# Nanobody design against a Sphingomonadaceae ECF sigma factor

The target is an RNA polymerase sigma-70 factor of the ECF subfamily, from Sphingomonadaceae.

Target sequence: MLETCSDSAINAENRPSSCGDEAGETKRRLVRTELAYCYQRYRSMATRRLRDEIMADDAMQTFALKALEHFEQLRDAEAVQAWLRRLFEATLIDLGTRCQRDVASGRPNAAEL

Starting nanobody, numbered sequentially along the chain: QVQLQESGGGLVQAGGSLRLSCAASGSISGFGDVGWYRQAPGKQRELVAVILPGFKLYADSVKGRFTISRDNAKNTVYLQMDSLRPEDTAVYYCNADDAERPDVEYWGQGTQVTVSS

Structure prediction before any mutation:
């Protein structure tokens, strides 16, 4: 956010964020709100693809954390759903890759869907 | 008018513990989403922990050491910080939205946590 308005030198006075903060704060709130709204739907999707509730919960934690840490990558508010879906898919692919390394290749991986 | 007030910050040696509290003053219908963020000098604000409907999240750097909780009867949010490290030194901010008006969001003024080695 600070870097998105290219004023990273703006002082670090006692604020949670600075220049560009209104746009960044808007993105942060939008992502948080959309996550809360869609969380259970994505969790159901993860459970069906991974066939494991524990793995699905882990994937959801990873996905949600990435979304809330990287909200500045959202280009505009209208893209939030597509951006979250892309992040969700990437998270499942990464998890599937780890599972493939752990259990040997050959097993169909839900993250590939 | 609603204000969030953090307390419990201070100076602590590495390996120690602190418990942060965040309470709302004024007229609030209740907390919706709640969280703790922190900002170290020269760094951007980062998420520490949040409670959203149905789940809690923790930054990887604090997972297993910090615990967020809430007491709805007292309208208070807590952050238990154990096994503190010098890298945890920052100003910690409480954040919440209004349960009935989630587009209305509040921030506290921040409480300093300093972890000496």
């Amino acid at each position: 956010m600070l870097e998105t308005c290219s004023d990273s030198a703006i002082n670090a006075e006692n604020r949670p964020s600075s220049c560009g903060d209104e746009a960044g704060e808007t993105k942060r709130r939008l992502v948080r709100t959309e996550l809360a709204y869609c969380y259970q739907r994505y969790r159901s999707m993860a459970t069906r693809r991974l066939r494991d509730e524990i793995m699905a919960d882990d994937a959801m934690q990873t996905f949600a954390l990435k979304a809330l840490e990287h909200f500045e990558q959202l280009r505009d508010a209208e893209a939030v759903q597509a951006w979250l879906r892309r992040l969700f898919e990437a998270t499942l692919i990464d998890l599937g890759t780890r599972c493939q390394r752990d259990v040997a290749s050959g097993r169909p991986n839900a993250a590939e869907l | 008018q609603v204000q969030l007030q953090e307390s419990g910050g201070g100076l602590v040696q590495a390996g120690g513990s602190l418990r942060l509290s965040c309470a709302a003053s004024g007229s609030i219908s209740g907390f919706g989403d709640v969280g703790w963020y922190r900002q170290a000098p020269g760094k951007q604000r980062e998420l520490v922990a949040v409670i959203l409907p149905g789940f809690k999240l923790y930054a990887d750097s604090v997972k297993g050491r910090f615990t967020i909780s809430r007491d709805n009867a007292k309208n208070t949010v807590y952050l238990q910080m154990d096994s503190l490290r010098p890298e945890d030194t920052a100003v910690y901010y409480c954040n919440a939205d209004d349960a009935e008006r989630p587009d209305v969001e509040y921030w506290g003024q921040g409480t300093q946590v300093t972890v000496s080695s």

Every structure and binding outcome here comes from computation rather than measurement.

## CDR2 and the target's helical surface

The first candidate combines two CDR2 mutations, Leu52→Arg and Leu57→Arg. Leu52 rests against the target's Arg32, and Leu57 against its Gln61, Ala64 and Leu65. Introducing the pair is predicted to lower binding sharply, so the starting nanobody remains the working design. No reliable binding pose emerges. One arginine may be repelled by Arg32 and the other may suit a nonpolar patch poorly, but their effects cannot be separated here.

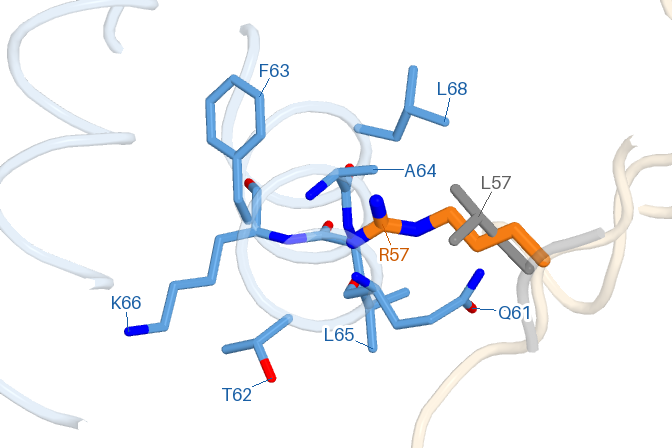
Leu57→Arg laid onto the earlier pose near target Gln61, Ala64, Leu65 and Leu68, with the old side chain gray, the new one orange and target residues blue. Throughout, dashed lines are the polar contacts of just the one model drawn; the text goes by what most predictions agree on, which may be fewer bonds.

Leu57→Ile changes only the leucine that lies on Gln61, Ala64 and Leu65. In the prediction, it renders the binder more potent, and it enters the working design. Isoleucine keeps those contacts and adds the target's Leu68. Its branch sits closer to the backbone, a shape that probably fits this hydrophobic patch better.

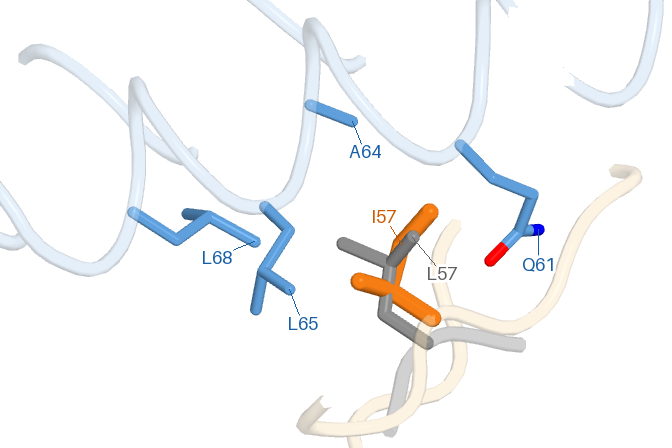
Leu57→Ile with target Gln61, Ala64, Leu65 and Leu68.

Ile57→Ser puts a small polar residue where isoleucine covers that patch. Due to this mutation, the modelled interaction is severely undermined, and Ile57 stays. The candidate has no dependable pose, probably because serine offers too little nonpolar surface to cover the target's leucines.

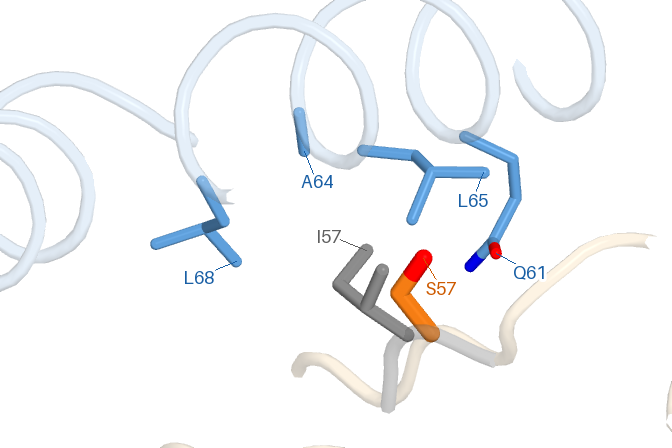
Ile57→Ser laid onto the earlier pose, with target Gln61, Ala64, Leu65 and Leu68.

Ala59→Leu enlarges a CDR2 residue that only grazes the target's Leu65 and Glu69. Set against the working design, the variant is predicted to bind more weakly and is dropped. Leucine makes no firmer contact than alanine. The binder's Tyr58 gains a backbone hydrogen bond to target Gln61 while Ile57 loses its packing there, suggesting that the mutation disturbs its neighbours.

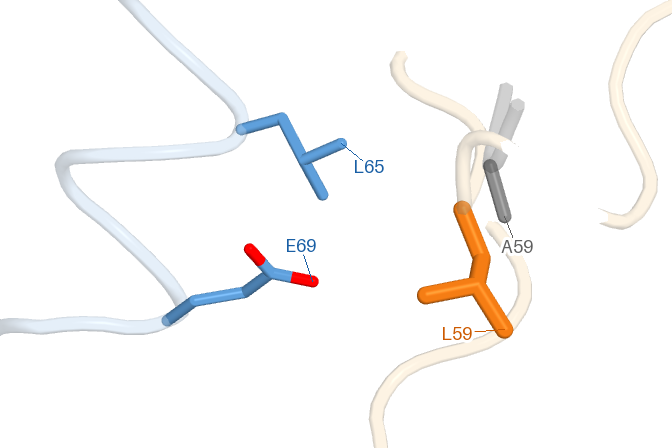
Ala59→Leu with target Leu65 and Glu69.

Lys56→Gly removes the side chain of a CDR2 residue whose backbone hydrogen-bonds to the target's Gln61. Taken on its own, it appears to strongly disfavor predicted binding, so Lys56 stays. The hydrogen bond survives, but the pose shifts. The binder's Val50 gains contact with Leu68, while Ile57 leaves Gln61 and both Asp33 and Glu105 lose their salt bridges to the target's Arg32. Glycine's flexibility may loosen the backbone that positions the binder.

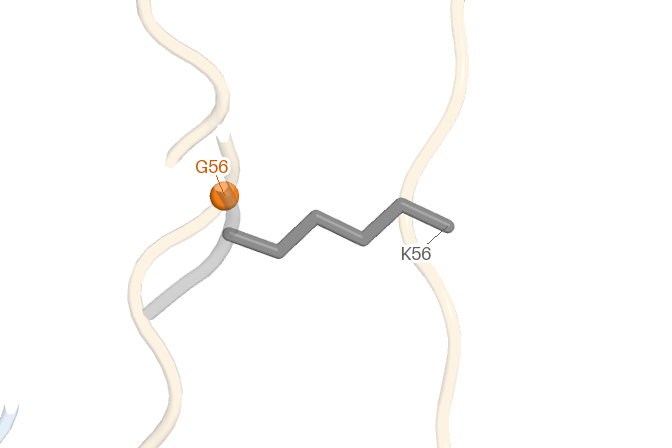
Lys56→Gly in the binder.

Ile57→Arg places a long, charged side chain where isoleucine meets the target's Gln61, Ala64, Leu65 and Leu68. Introducing it is expected to lower binding steeply, and the working design is unchanged. No trustworthy pose is found. Together with the serine result, this suggests that the patch needs a hydrophobic partner. Arginine here is damaging even without the mutation at position 52.

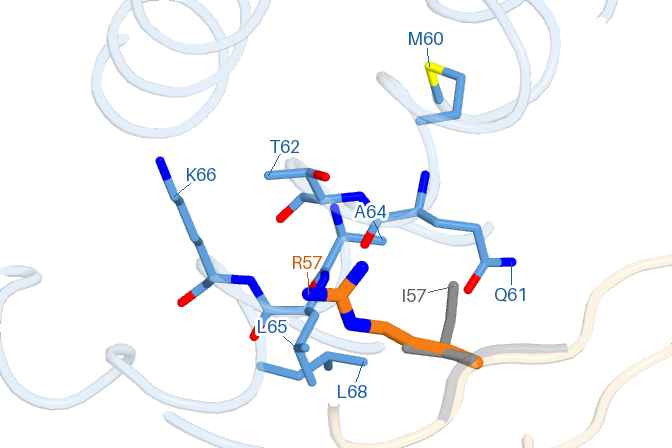
Ile57→Arg laid onto the earlier pose, with target residues including Gln61, Ala64, Leu65 and Leu68.

## Around the target's Arg32 and the flanks of CDR2

Asp33→Glu and Ala59→Arg come as a pair. Asp33, in CDR1, packs against the target's Arg32 and forms a salt bridge with it, while Ala59 lightly brushes Leu65 and Glu69. The pair leaves the binder about equally potent in the prediction and is not adopted. Glu33 preserves both interactions, and Arg59 forms a salt bridge with Glu69. That bridge may be too exposed to water to add much, or the two mutations may offset each other.

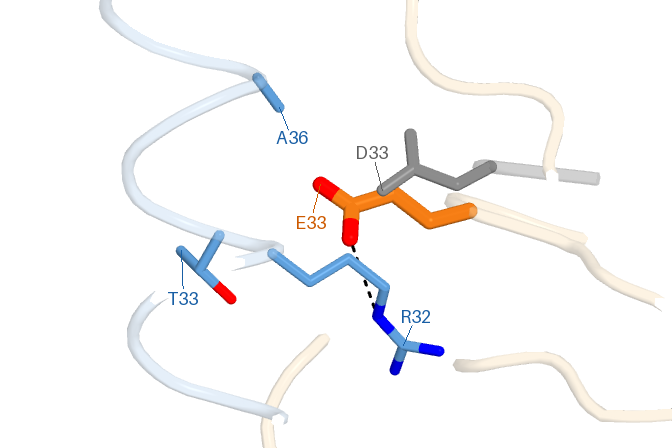
Asp33→Glu with target Arg32, Thr33 and Ala36.

The next candidate carries Phe55→Asp in CDR2 and Asp97→Glu in CDR3. Phe55 lies against the target's Tyr39, and Asp97 forms a salt bridge with its Arg32. With these mutations, the computed interaction is badly undermined, and neither is kept. The model settles on no credible pose. Trading aromatic packing for a charge is the likelier cause, since Asp97→Glu conserves charge, but neither mutation is tested alone.

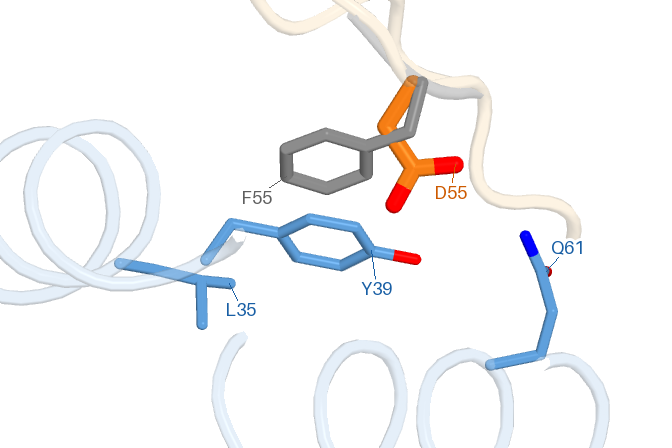
Phe55→Asp laid onto the earlier pose, with target Leu35, Tyr39 and Gln61.

Asn95→Asp adds a negative charge to a CDR3 residue that hydrogen-bonds to the target's Arg32. This variant is predicted to bind tighter than the working design and replaces it. Asp95 forms salt bridges with both Arg28 and Arg32. The binder's framework Tyr37 also comes to rest on Arg28, although Asp33 loses its bridge to Arg32. A carboxylate of nearly the same shape as the old amide probably suits this strongly positive site.

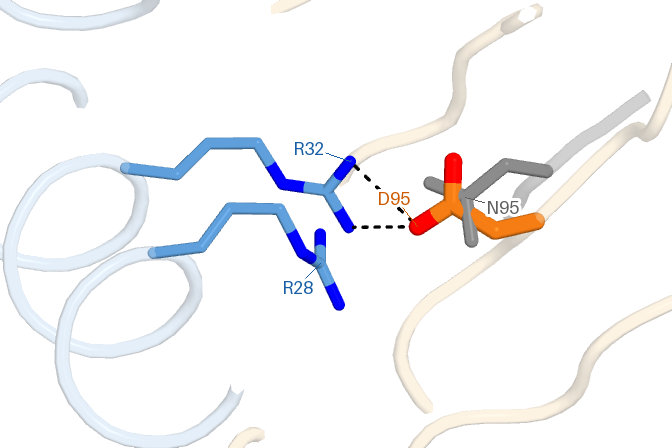
Asn95→Asp with target Arg28 and Arg32.

Ala59→Val places a branched side chain where alanine skims the target's Leu65 and Glu69. By itself, it appears to disfavor binding in the model, and Ala59 stays. Valine does pack against Leu65, so the contacts do not explain the loss. As with leucine, extra hydrophobic bulk at this position does not pay.

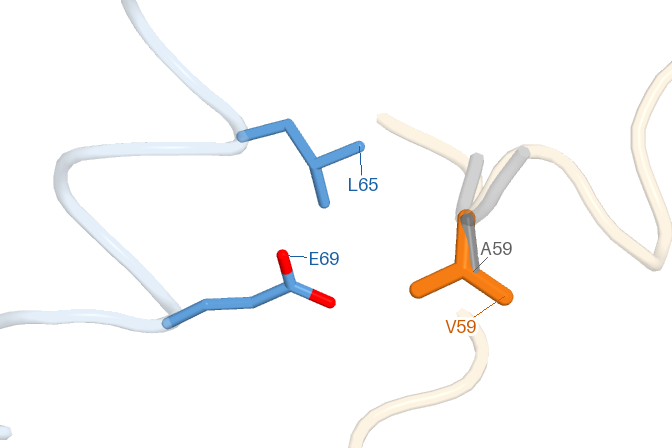
Ala59→Val with target Leu65 and Glu69.

## The rim of the interface

Asp103→Glu lengthens a CDR3 residue that has no consistent contact with the target. Introducing it is predicted to leave binding essentially intact, and it is not carried forward. Glutamate just brushes the target's Arg29, probably too loosely to matter.

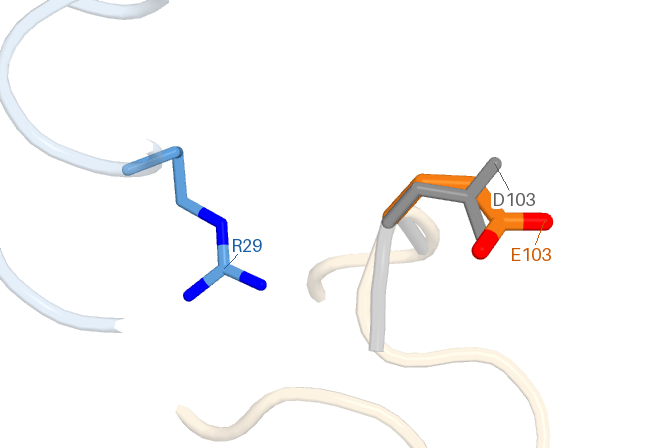
Asp103→Glu with target Arg29.

Asp103→Gln removes the charge from the same non-contacting residue. The computed result is a binder about as potent as the working design, which keeps Asp103. Glutamine also makes no lasting contact, so neither length nor charge seems to count for much here.

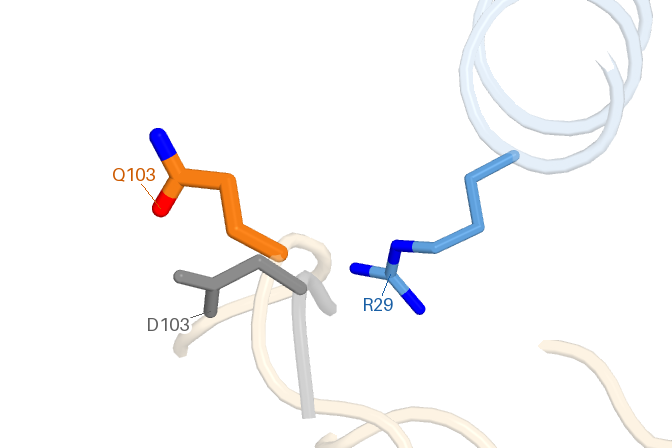
Asp103→Gln with target Arg29.

Lys56→Phe and Tyr58→Val change the residues on either side of the binder's Ile57. Lys56 makes its backbone hydrogen bond to the target's Gln61, and Tyr58 only grazes Gln61 and Leu65. The modelled interaction is largely undisturbed, and the pair is set aside. Both new residues keep the old contacts. Elsewhere, the binder's Asp33 and Val50 gain packing on Arg32, Val50 also meets Leu68, and Pro53 leaves the target's Ala36. Read alongside the glycine result, this suggests that position 56 needs a restrained backbone more than it needs lysine.

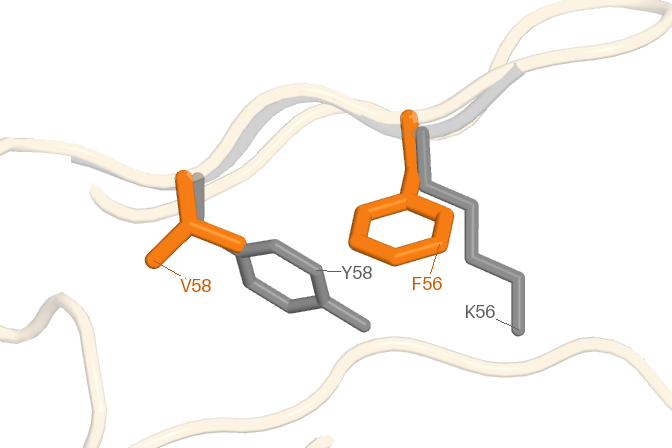
Lys56→Phe and Tyr58→Val in the binder.

## The loops along the target's Arg32 helix

Gly32→Ile in CDR1 is combined with Asp97→Ile in CDR3. The binder's Gly32 has no regular target contact, while Asp97 forms a salt bridge with the target's Arg32. The variant is predicted to bind tighter and becomes the working design. Ile32 packs against the target's Ala36 and Tyr37, and Ile97 against Arg32.

The pose also shifts. The binder's Asp33 regains its bridge to Arg32, Phe55 reaches Met60 and Pro102 meets the target's Thr33. Meanwhile, Leu52 leaves Arg32, Pro53 leaves Ala36 and Ile57 leaves Gln61. Added hydrophobic packing may outweigh the lost Asp97 bridge, because other acidic residues still pair with Arg32. Neither isoleucine can be credited alone.

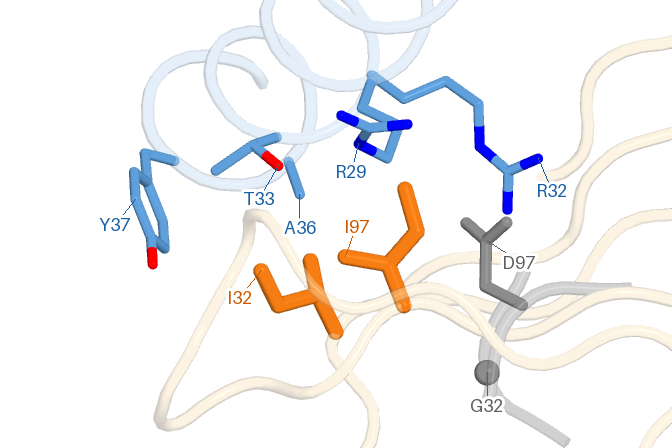
Asp97→Ile and Gly32→Ile with target Arg29, Arg32, Thr33, Ala36 and Tyr37.

Phe55→Tyr adds a hydroxyl to the ring that now lies against the target's Tyr39, Met60 and Gln61. Taken alone, it appears neutral for predicted binding, and Phe55 stays. Tyrosine keeps Tyr39 but exchanges the other partners for Gln40 and Arg43. The shared aromatic contact may be what matters most.

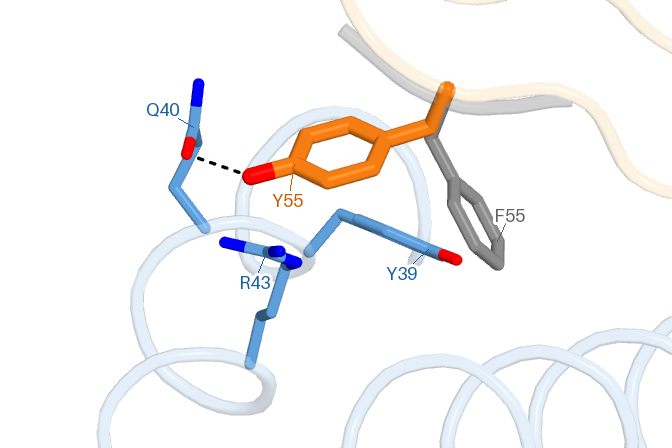
Phe55→Tyr with target Tyr39, Gln40 and Arg43, the old binder laid onto the new pose.

Val104→Glu adds a charge at a CDR3 position with no stable target contact. Introducing it is expected to leave binding about the same, and it is not retained. Glutamate finds no steady partner either. The binder's Asp33 gains a backbone hydrogen bond to Arg32 and Ile97 meets the target's Thr33, while Ile32 loses the target's Tyr37 and Glu105 loses its bridge to Arg32. These changes may roughly cancel.

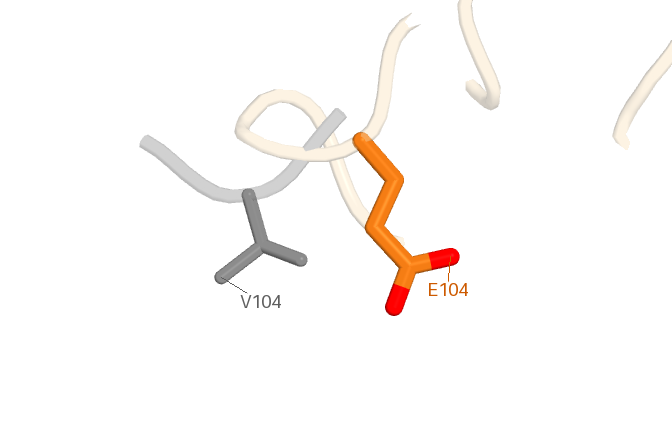
Val104→Glu in the binder.

## What the target wants from a binder

The best design carries Gly32→Ile, Leu57→Ile, Asn95→Asp and Asp97→Ile. It is predicted to bind far better than the starting nanobody, with a confidently modelled interface.

Final sequence: QVQLQESGGGLVQAGGSLRLSCAASGSISGFIDVGWYRQAPGKQRELVAVILPGFKIYADSVKGRFTISRDNAKNTVYLQMDSLRPEDTAVYYCDAIDAERPDVEYWGQGTQVTVSS

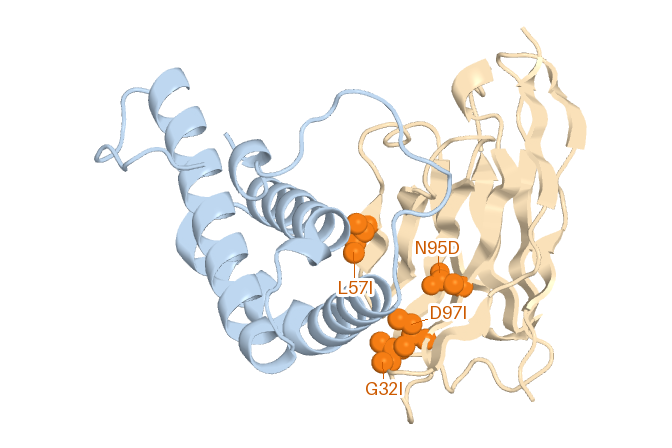
The final complex, with the target pale blue, the binder pale orange and side chains that differ from the start shown as orange spheres.

The predictions favor acidic residues aimed directly at the target's Arg28 and Arg32. The binder's Asp33, Asp95 and Glu105 supply that charge, with Asp95 supported by a single mutation. In the framework, Tyr37 hydrogen-bonds to both arginines and Arg45 pairs with the target's Glu25.

They also favor hydrophobic packing around those charges. Isoleucine is the best residue tried at binder position 57, covering Ala64, Leu65 and Leu68, with framework Leu47 also on Leu68. An aromatic ring at position 55, along with Leu52, meets the target's Tyr39. Isoleucines at binder positions 32 and 97, tested only together, extend the packing along the Arg32 helix.

The predictions argue against serine or arginine at position 57, glycine at 56, and leucine or valine at 59. Aspartate at 55 and arginine at 52 are suspect, though each appears only alongside another mutation. Charge changes at 103 and 104, which scarcely reach the target, make little predicted difference.